User: My target is the FAD-dependent sensor of blue light from Leeuwenhoekiella aequorea, and I have a 79-residue minibinder.

Target sequence: MIYTLTYVSTAVNLFDNTEINSVLNAVKEQNKVLNISGFLVYKEGTYLQLLEGDKEVVSKLYEKIRSDERHKNVLTLQQSQVSQRVFDDYESGFLVPNNTNLIFDLNSYLKYLRLLEDKEVNQIITIVESIYSKM

Starting design: MSIDDVIIKRILAALPPADNAREIRIVIELMSRYIKRIEEMVESSDEEEDDEDVDFEVVKEALDDTFEEIIRVLREERQ

Computed backbone of the complex, before any changes:
């Protein structure tokens, strides 16, 4: 069983593209070491992150995330256990800021995942899409 | 159903009405502020007698009031 958790938050300070790329790359490296898959996107002061992995590892990381001074207003959007990972790796650096070239096309990937017709996956995708489309 | 589940359900209902990035941040801030107040209300209860059954109706009513206030604020921001 894989633990999955999605949250949204607001940044304390608006980052320029260089600053946010540095943050996203550091998160990507840390999560790979922890065997955590998922994504982190930032756009116009909003963070959206999905974490997949061992429940104890993800829960411990989320406690640190909730206390991190670089953001505030952390809201849990879903948490559940799923039968298998949705994401193959942690694709951090999923950055959707103005004028950046570091864009992973999350929308296209989510559409691909819906084609799998997995009930557990579709519930998570619906939550992610409802937020990401408005960011 | 736990209090956490009720809170998550209300967050998920409150976010879709936002139309853009600015409104998403407003909703997140308001929900976070009101949820903190609700959590403080629950924590201030006497654990020995009053906390056997948190009054889910009080929590649900507070969350419904929060949703209505968020809709009102979004409407004002659009003028």
């Amino acid at each position: 069983m894989i633990y999955t958790l999605t949250y949204v938050s607001t940044a304390v300070n608006l980052f320029d593209n260089t600053e946010i790329n540095s943050v996203l790359n550091a998160v990507k490296e840390q999560n790979k070491v922890l065997n955590i898959s998922g994504f982190l996107v930032y756009k116009e002061g909003t963070y959206l992150q999905l974490l997949e992995g061992d429940k104890e590892v993800v829960s411990k990381l989320y406690e640190k995330i909730r206390s991190d001074e670089r953001h505030k207003n952390v809201l849990t959007l879903q948490q559940s256990q799923v039968s298998q990972r949705v994401f193959d790796d942690y694709e951090s650096g999923f950055l959707v800021p103005n004028n950046t070239n570091l864009i992973f096309d999350l929308n296209s990937y989510l559409k691909y995942l819906r084609l799998l017709e997995d009930k557990e996956v579709n519930q998570i995708i619906t939550i992610v899409e409802s937020i990401y489309s408005k960011m | 159903m736990s209090i956490d589940d009720v809170i998550i359900k209300r967050i998920l209902a409150a976010l879709p009405p936002a139309d853009n990035a600015r409104e998403i941040r407003i909703v997140i801030e308001l929900m976070s502020r009101y949820i903190k107040r609700i959590e403080e209300m629950v924590e201030s209860s006497d654990e020995e007698e009053d906390d056997e059954d948190v009054d889910f109706e009080v929590v649900k009513e507070a969350l419904d009031d929060t949703f209505e206030e968020i809709i009102r604020v979004l409407r004002e921001e659009r003028q």

How does this design sit on the target?

Reply: All structures and binding effects here are computed predictions, not laboratory measurements. On the binder's first helix, Ile8, Ile11, Leu12 and Leu15 cover a largely hydrophobic target patch: Leu75, Thr76 and Leu77 on a strand, Ile127 and Ile131 on a helix. The backbones of binder Pro16, Ala18 and Ala21 hydrogen-bond to target Lys134, with binder Ile24 resting against it. Along the second helix, Arg25 bonds to the backbone of target Glu44, Ile28 lies against target Val8, Thr10, Asn73 and Leu75, and Ser32 bonds to target Asn73.

User: Would you expect Asp4→Glu, Leu12→Val and Ile28→Met to help this binder engage the target?

Reply: No, they should greatly hinder engagement, so the starting design stays. Leu12 and Ile28 both sit in the original interface, while Asp4 lies outside it. The variant has no reliable placement on the target, leaving no new contacts to show which swap is responsible.

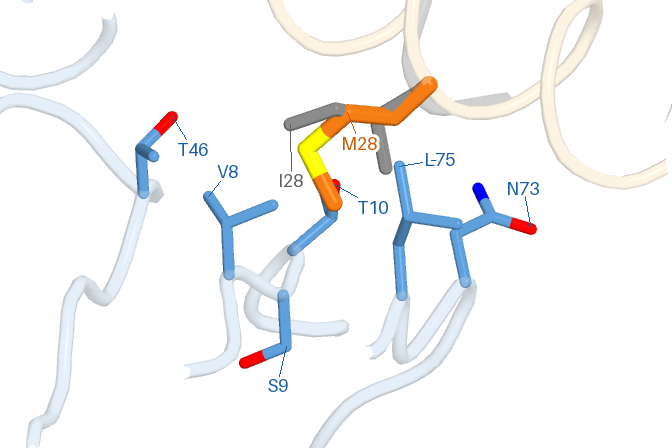
Ile28→Met, with the old side chain gray, the new one orange, and target residues including Val8, Thr10 and Leu75 blue. Only one of the repeated predictions is pictured each time, with dashes for its possible hydrogen bonds; the text follows the consensus of the predictions, so the two can differ.

User: Does the variant with Ala21→Gly and Ile28→Met show enhanced affinity over the start?

Reply: No, predicted affinity is sharply diminished, and the pair is dropped. Ala21 originally touches target Glu44 and Met135, and glycine removes its methyl group. Again the bound arrangement is uncertain. Both rounds share Met28, but neither tests it alone.

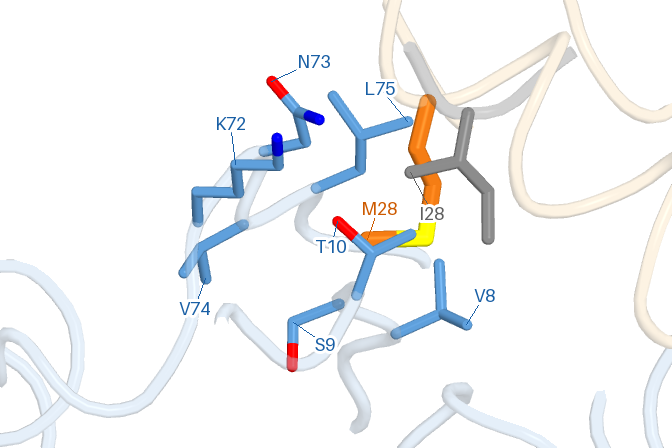
Ile28→Met, overlaid on the earlier pose near target Val8, Thr10 and Leu75.

User: Do Ile24→Leu and Ile28→Met render the binder less effective?

Reply: No, it is predicted to bind more effectively, and this becomes the current lead. Met28 keeps target Val8, Thr10 and Leu75, exchanging Asn73 for Ser9. Where Ile24 rests on target Lys134, Leu24 grazes target Thr46, Ile131, Lys134 and Met135. The two positions are a helical turn apart, so flexible methionine may fit better beside leucine.

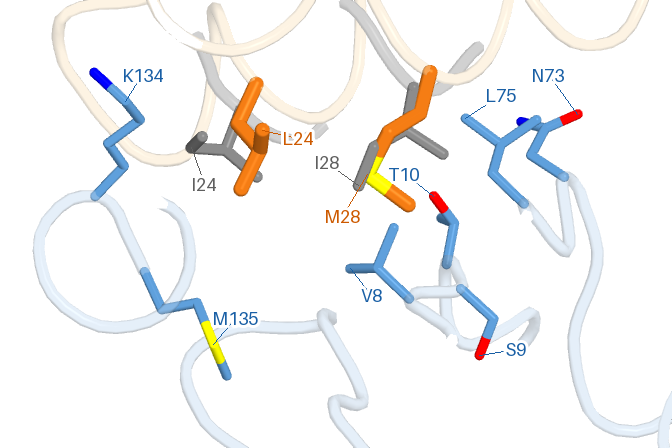
Ile24→Leu and Ile28→Met near target Val8, Thr10, Leu75 and Lys134.

User: Do Leu12→Val, Arg25→Lys and Ser32→Ile strengthen the binder's hold?

Reply: No, modelled binding gets much weaker, and the current lead stands. In that design, Arg25 bonds to the backbone of target Glu44, and Ser32 to target Asn73. Lysine is shorter than arginine and isoleucine has no hydroxyl, so both bonds may suffer, though there is no dependable complex to confirm it.

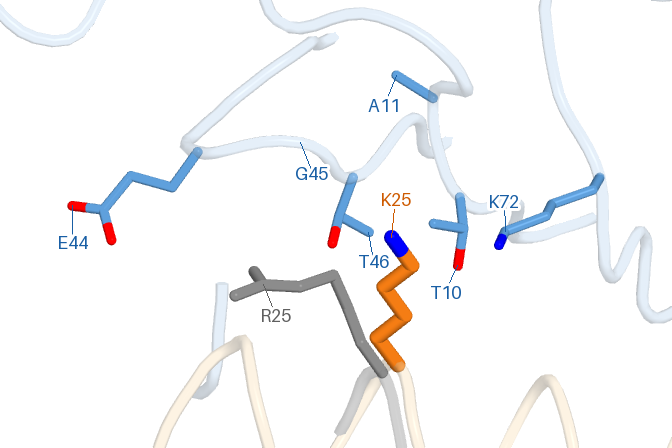
Arg25→Lys, overlaid on the earlier pose near target Thr10, Glu44 and Thr46.

User: I'm thinking about Met1→Ser, Leu12→Val and Ala21→Gly. Worth it?

Reply: Probably, yes. A gain in binding is predicted, and all three join the current lead. Val12 keeps leucine's contacts with target Leu77 and Ile127. Gly21 gives up target Met135 but retains the backbone bond to target Lys134, and position 1 stays off the interface. Binder Arg25 gains a hydrogen bond to target Thr46, perhaps because smaller side chains let the helices settle differently. Val12 and Gly21 also appear in earlier losses, so context seems to matter.

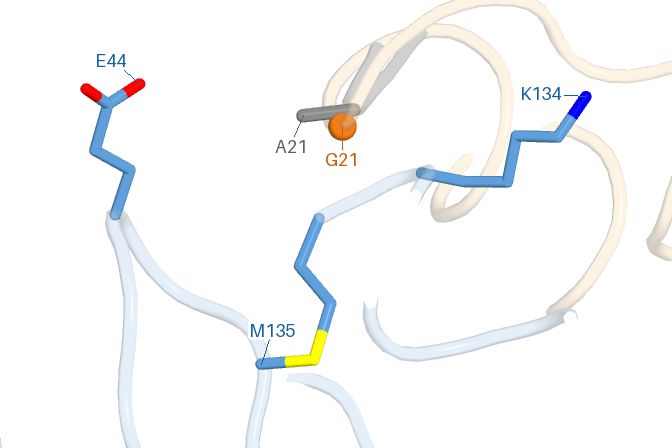
Ala21→Gly near target Glu44, Lys134 and Met135.

User: Relative to the current lead, do Ile8→Gln, Ile11→Ala and Pro16→Ala give a tighter or a looser binder?

Reply: Neither; computed affinity is about the same, so the swaps are not kept. Gln8 still touches target Thr76 and Leu77, adds Gln78, and hydrogen-bonds to Gln79. Ala16 preserves the backbone bond to target Lys134. However, Ala11 no longer reaches target Leu75, and binder Val12 loses target Ile127. Polar gains may be offsetting hydrophobic losses.

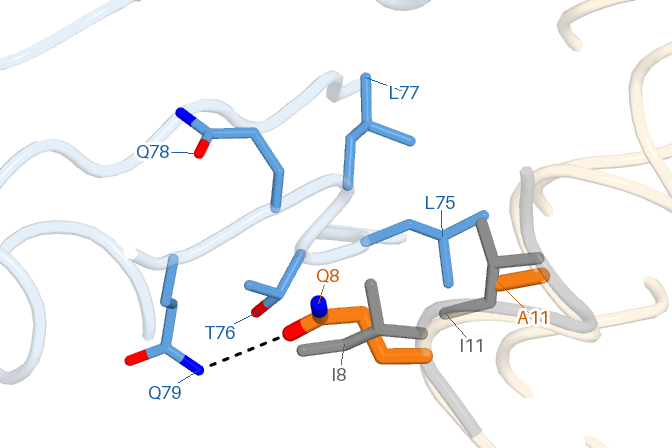
Ile8→Gln and Ile11→Ala beside target Leu75 through Gln79.

User: Would you expect Ile8→Val, Asp19→Arg and Asn20→Gln to help engagement?

Reply: No, they should hinder it severely, and the current lead stays. The variant finds no convincing position. Valine shortens a side chain lying against target Thr76, Leu77 and Gln79. Binder Asp19 and Asn20 skim target Lys134, so a positive arginine there might repel it.

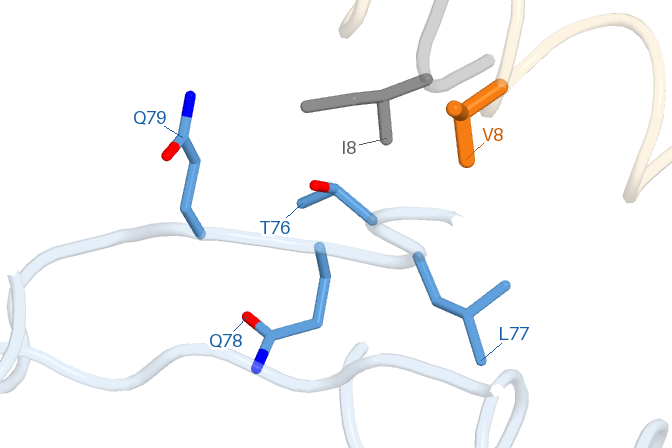
Ile8→Val, overlaid on the earlier pose beside target Thr76 through Gln79.

User: Do Met28→Phe, Glu29→Thr and Ser32→Phe enhance affinity?

Reply: No, it is predicted to be greatly diminished, so none is kept. Met28 lies against the target's strands, while Glu29 and Ser32 meet target Asn73. Two rigid rings could crowd this surface, and Phe32 cannot make serine's hydrogen bond, but the variant's placement is too uncertain to tell.

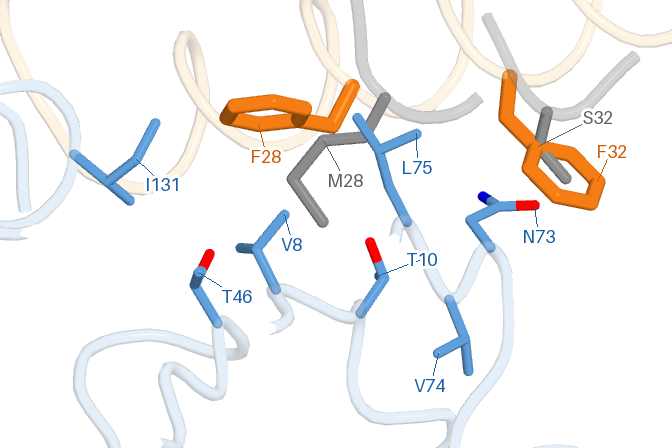
Met28→Phe and Ser32→Phe near target Val8, Thr10, Asn73 and Leu75.

User: Do Ile8→Gln, Pro16→Ala and Val27→Ala make the binder less effective?

Reply: No, binding is expected to be more effective, and this becomes the current lead. Gln8 keeps target Thr76 and trades isoleucine's packing against target Leu77 and Gln79 for a hydrogen bond to the Leu77 backbone. An amide is a natural partner for exposed strand backbone. Ala16 still bonds to target Lys134, and position 27 makes no lasting contact either way. Binder Leu15 gains target Leu75, and binder Leu24 gains target Ile131. The advantage over the earlier Gln8 variant could come from keeping Ile11, adding Ala27, or both.

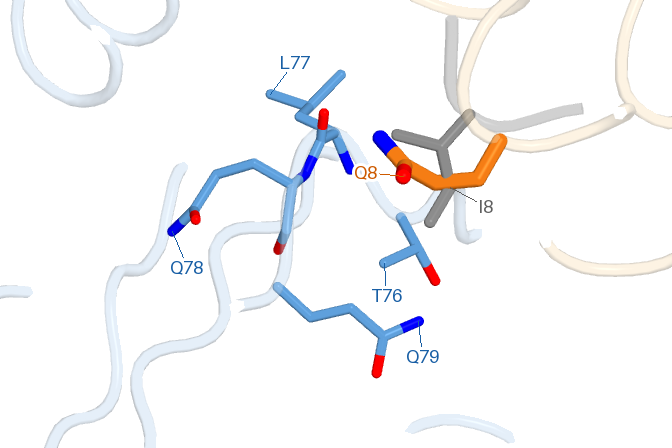
Ile8→Gln beside target Thr76 through Gln79.

User: Do Ala16→Met, Leu24→Gln and Ile35→Thr strengthen its hold?

Reply: No, predicted binding is far weaker, and the current lead remains. Leu24 rests against target Ile131 and Lys134, and Ile35 brushes target Leu75. Making both polar may be a poor match for those greasy surfaces, although no trustworthy complex emerges to show it.

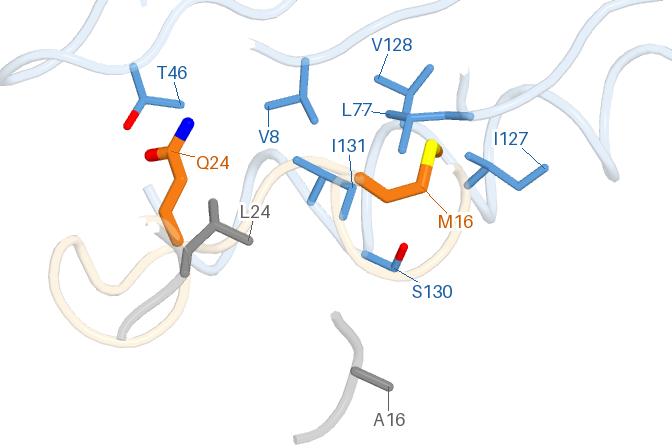
Leu24→Gln and Ala16→Met, overlaid on the earlier pose near target Val8, Ile127 and Ile131.

User: What about Asp4→Glu, Ile7→Ala and Asn20→Ser? Worth it?

Reply: Probably not; binding is predicted to fall, so they are set aside. Glu4 gains a salt bridge to target Arg66, position 7 stays off the target, and position 20 still grazes target Lys134. But binder Gln8 shifts to target Gln78, losing Thr76 and the Leu77 backbone bond, and binder Leu15 leaves target Leu75. The salt bridge apparently fails to compensate.

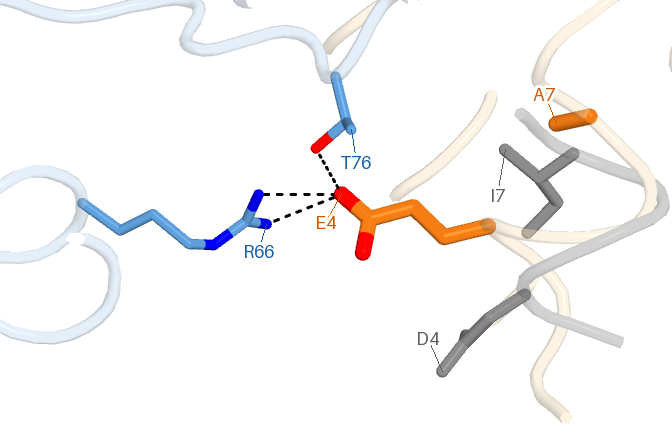
Asp4→Glu and Ile7→Ala with target Arg66 and Thr76.

User: Is the variant with Gln8→Glu, Met31→Ala and Glu61→Arg tighter or looser?

Reply: Looser, by prediction, so the current lead holds. Glu8 spreads along target Thr76 through Gln79, bonding to Gln79 instead of the Leu77 backbone. Unlike glutamine, charged glutamate cannot donate a side-chain hydrogen bond, which may explain the shift. Position 31 still touches target Leu75, but binder Leu15 no longer does. Position 61 remains outside the interface.

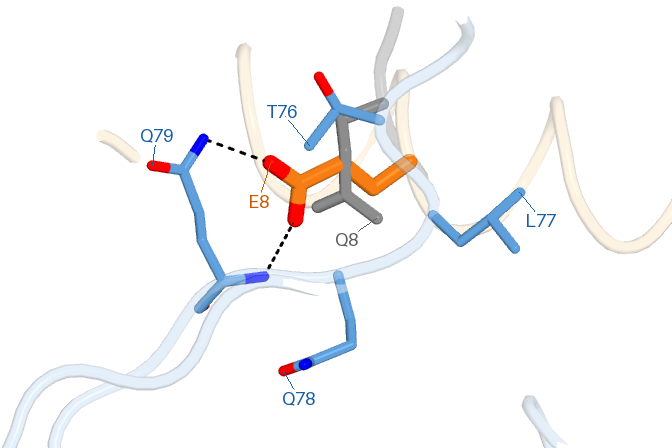
Gln8→Glu beside target Thr76 through Gln79.

User: Would you expect Val12→Ala, Ala18→Val and Ser32→Asp to help?

Reply: No, they should hinder engagement, and they are not kept. Ala12 loses target Leu77 and Ile127, presumably because it is too short. Val18 and Asp32 touch target Lys134 and Asn73 respectively, without the former hydrogen bonds. Binder Gln8 and Leu24 also shift partners, and binder Leu15 loses target Leu75, so no single swap can be blamed.

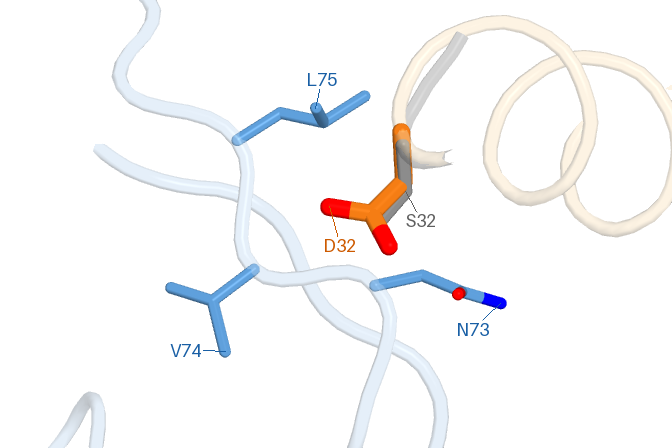
Ser32→Asp near target Asn73, Val74 and Leu75.

User: Does the variant with Ala16→Asp, Leu24→Phe and Ser32→Tyr show enhanced affinity?

Reply: No, computed affinity is greatly diminished, leaving the current lead in place. No clear binding mode appears. The rings may be too bulky where Leu24 meets target Ile131 and Lys134 and where Ser32 bonds to target Asn73. Asp16 also adds charge where the binder's backbone meets target Lys134.

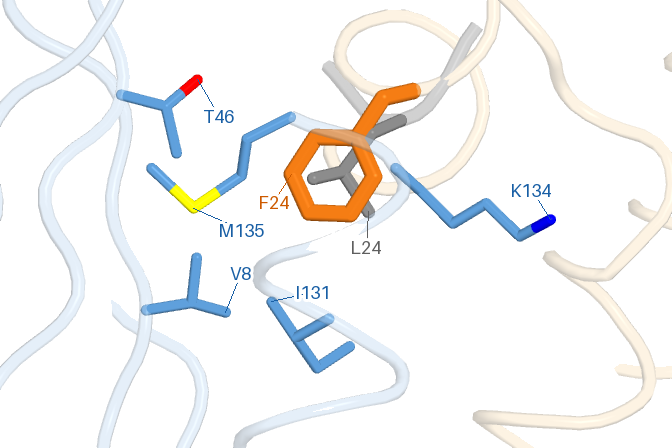
Leu24→Phe near target Ile131, Lys134 and Met135.

User: Do Gln8→Met, Ala16→Ser and Ile35→Pro render the binder less effective?

Reply: Yes, far less effective in the prediction, so all are dropped. Methionine lacks the amide that suits the backbone of target Leu77, and proline may disrupt the binder's second helix near target Leu75. Serine could in principle keep the backbone bond to target Lys134. Without a settled pose, these remain inferences.

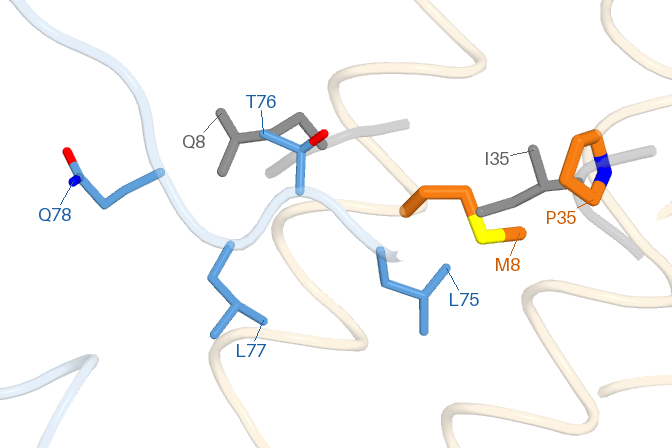
Gln8→Met and Ile35→Pro, overlaid on the earlier pose beside target Leu75 through Gln78.

User: Do Asp4→Glu and Phe67→Tyr strengthen the hold?

Reply: No, predicted binding stays roughly where it is, and the current lead is retained. Glu4 just reaches target Gln79, and position 67 stays off the target. Binder Gln8 moves its backbone bond from target Leu77 to Gln79 and adds Gln78, while binder Leu15 loses target Leu75. Similar shifts accompany poorer rounds, so they cannot fully explain those losses.

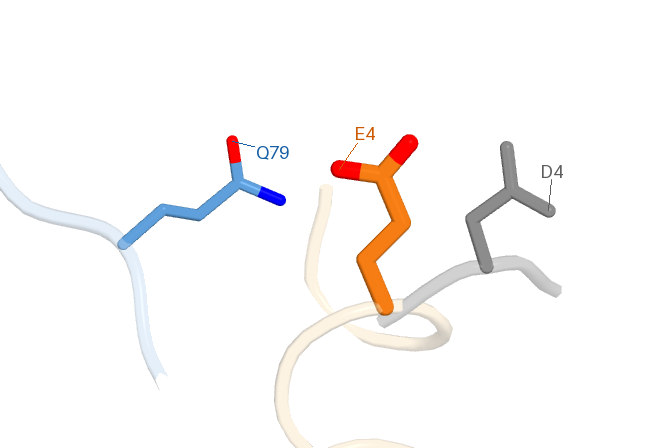
Asp4→Glu near target Gln79.

User: I'm considering Asp4→Glu with Asp5→Glu. Worth it?

Reply: Not for binding; no change is expected, and the current lead stays. Both swaps lengthen a side chain while keeping its negative charge, and neither position holds a steady contact with the target before or after.

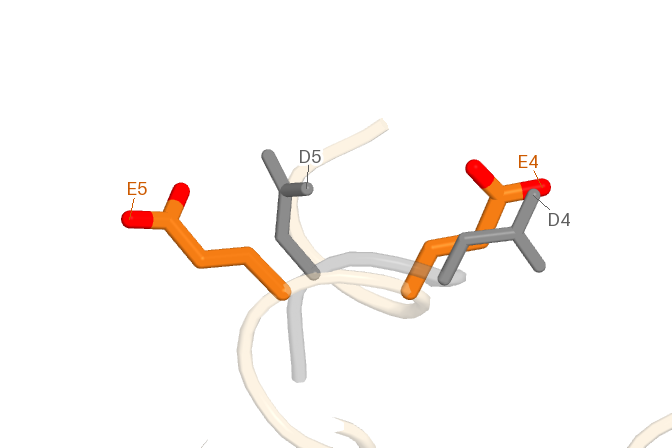
Asp4→Glu and Asp5→Glu, with no target residue close enough to draw.

User: Do Ile11→Pro and Ala18→Gly give a tighter or a looser binder?

Reply: Much looser, as modelled, so neither is kept. Ile11 covers target Leu75 from within the first helix, which proline could kink. Glycine may loosen the loop where Ala18 bonds to target Lys134. The variant cannot be placed with confidence, so either could contribute.

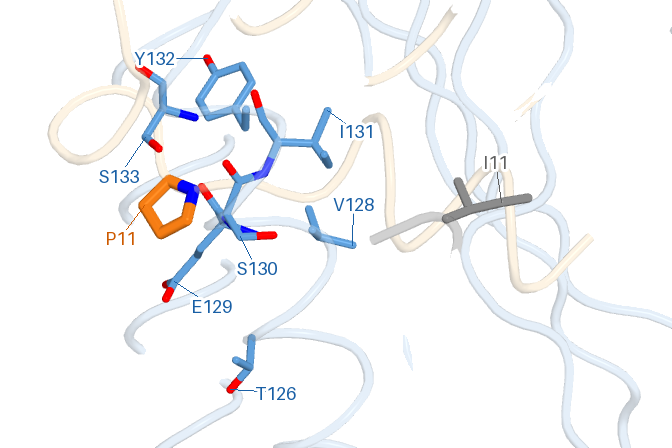
Ile11→Pro, overlaid on the earlier pose with target Thr126 and Val128 through Ser133.

User: Which design is best overall, and what does this target want from a binder?

Reply: The best carries Met1→Ser, Ile8→Gln, Leu12→Val, Pro16→Ala, Ala21→Gly, Ile24→Leu, Val27→Ala and Ile28→Met. It is predicted to bind far better than the start, with a confidently modelled interface.

Final design: SSIDDVIQKRIVAALAPADNGRELRIAMELMSRYIKRIEEMVESSDEEEDDEDVDFEVVKEALDDTFEEIIRVLREERQ

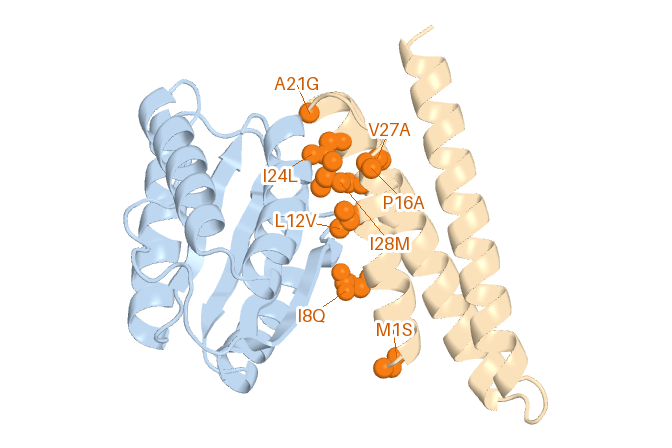
The final complex, with the target pale blue, the binder pale orange, and side chains that differ from the start as orange spheres.

The predictions favor a hydrophobic center of moderately sized side chains. Binder Ile11, Leu15 and Met31 cover target Leu75, Val12 meets target Leu77 and Ile127, Leu24 meets target Ile131 and Lys134, and Met28 lies across target Val8 through Thr10.

Around that center, they favor well-placed hydrogen bonds: an amide at binder position 8 for the backbone of target Leu77, arginine at 25 for target Glu44 and Thr46, and serine at 32 for target Asn73. Small residues at binder positions 16, 18 and 21 suit the turn whose backbone holds target Lys134.

They disfavor combinations that put aromatic rings at binder positions 24, 28 or 32, put proline at 11 or 35, make 24 polar, shrink 12 to alanine, or replace Ser32. Lengthening the acidic side chains at 4 and 5 offers no predicted gain. Because the swaps come in groups, each preference is an inference, and a swap that fails in one combination can still belong in a better one.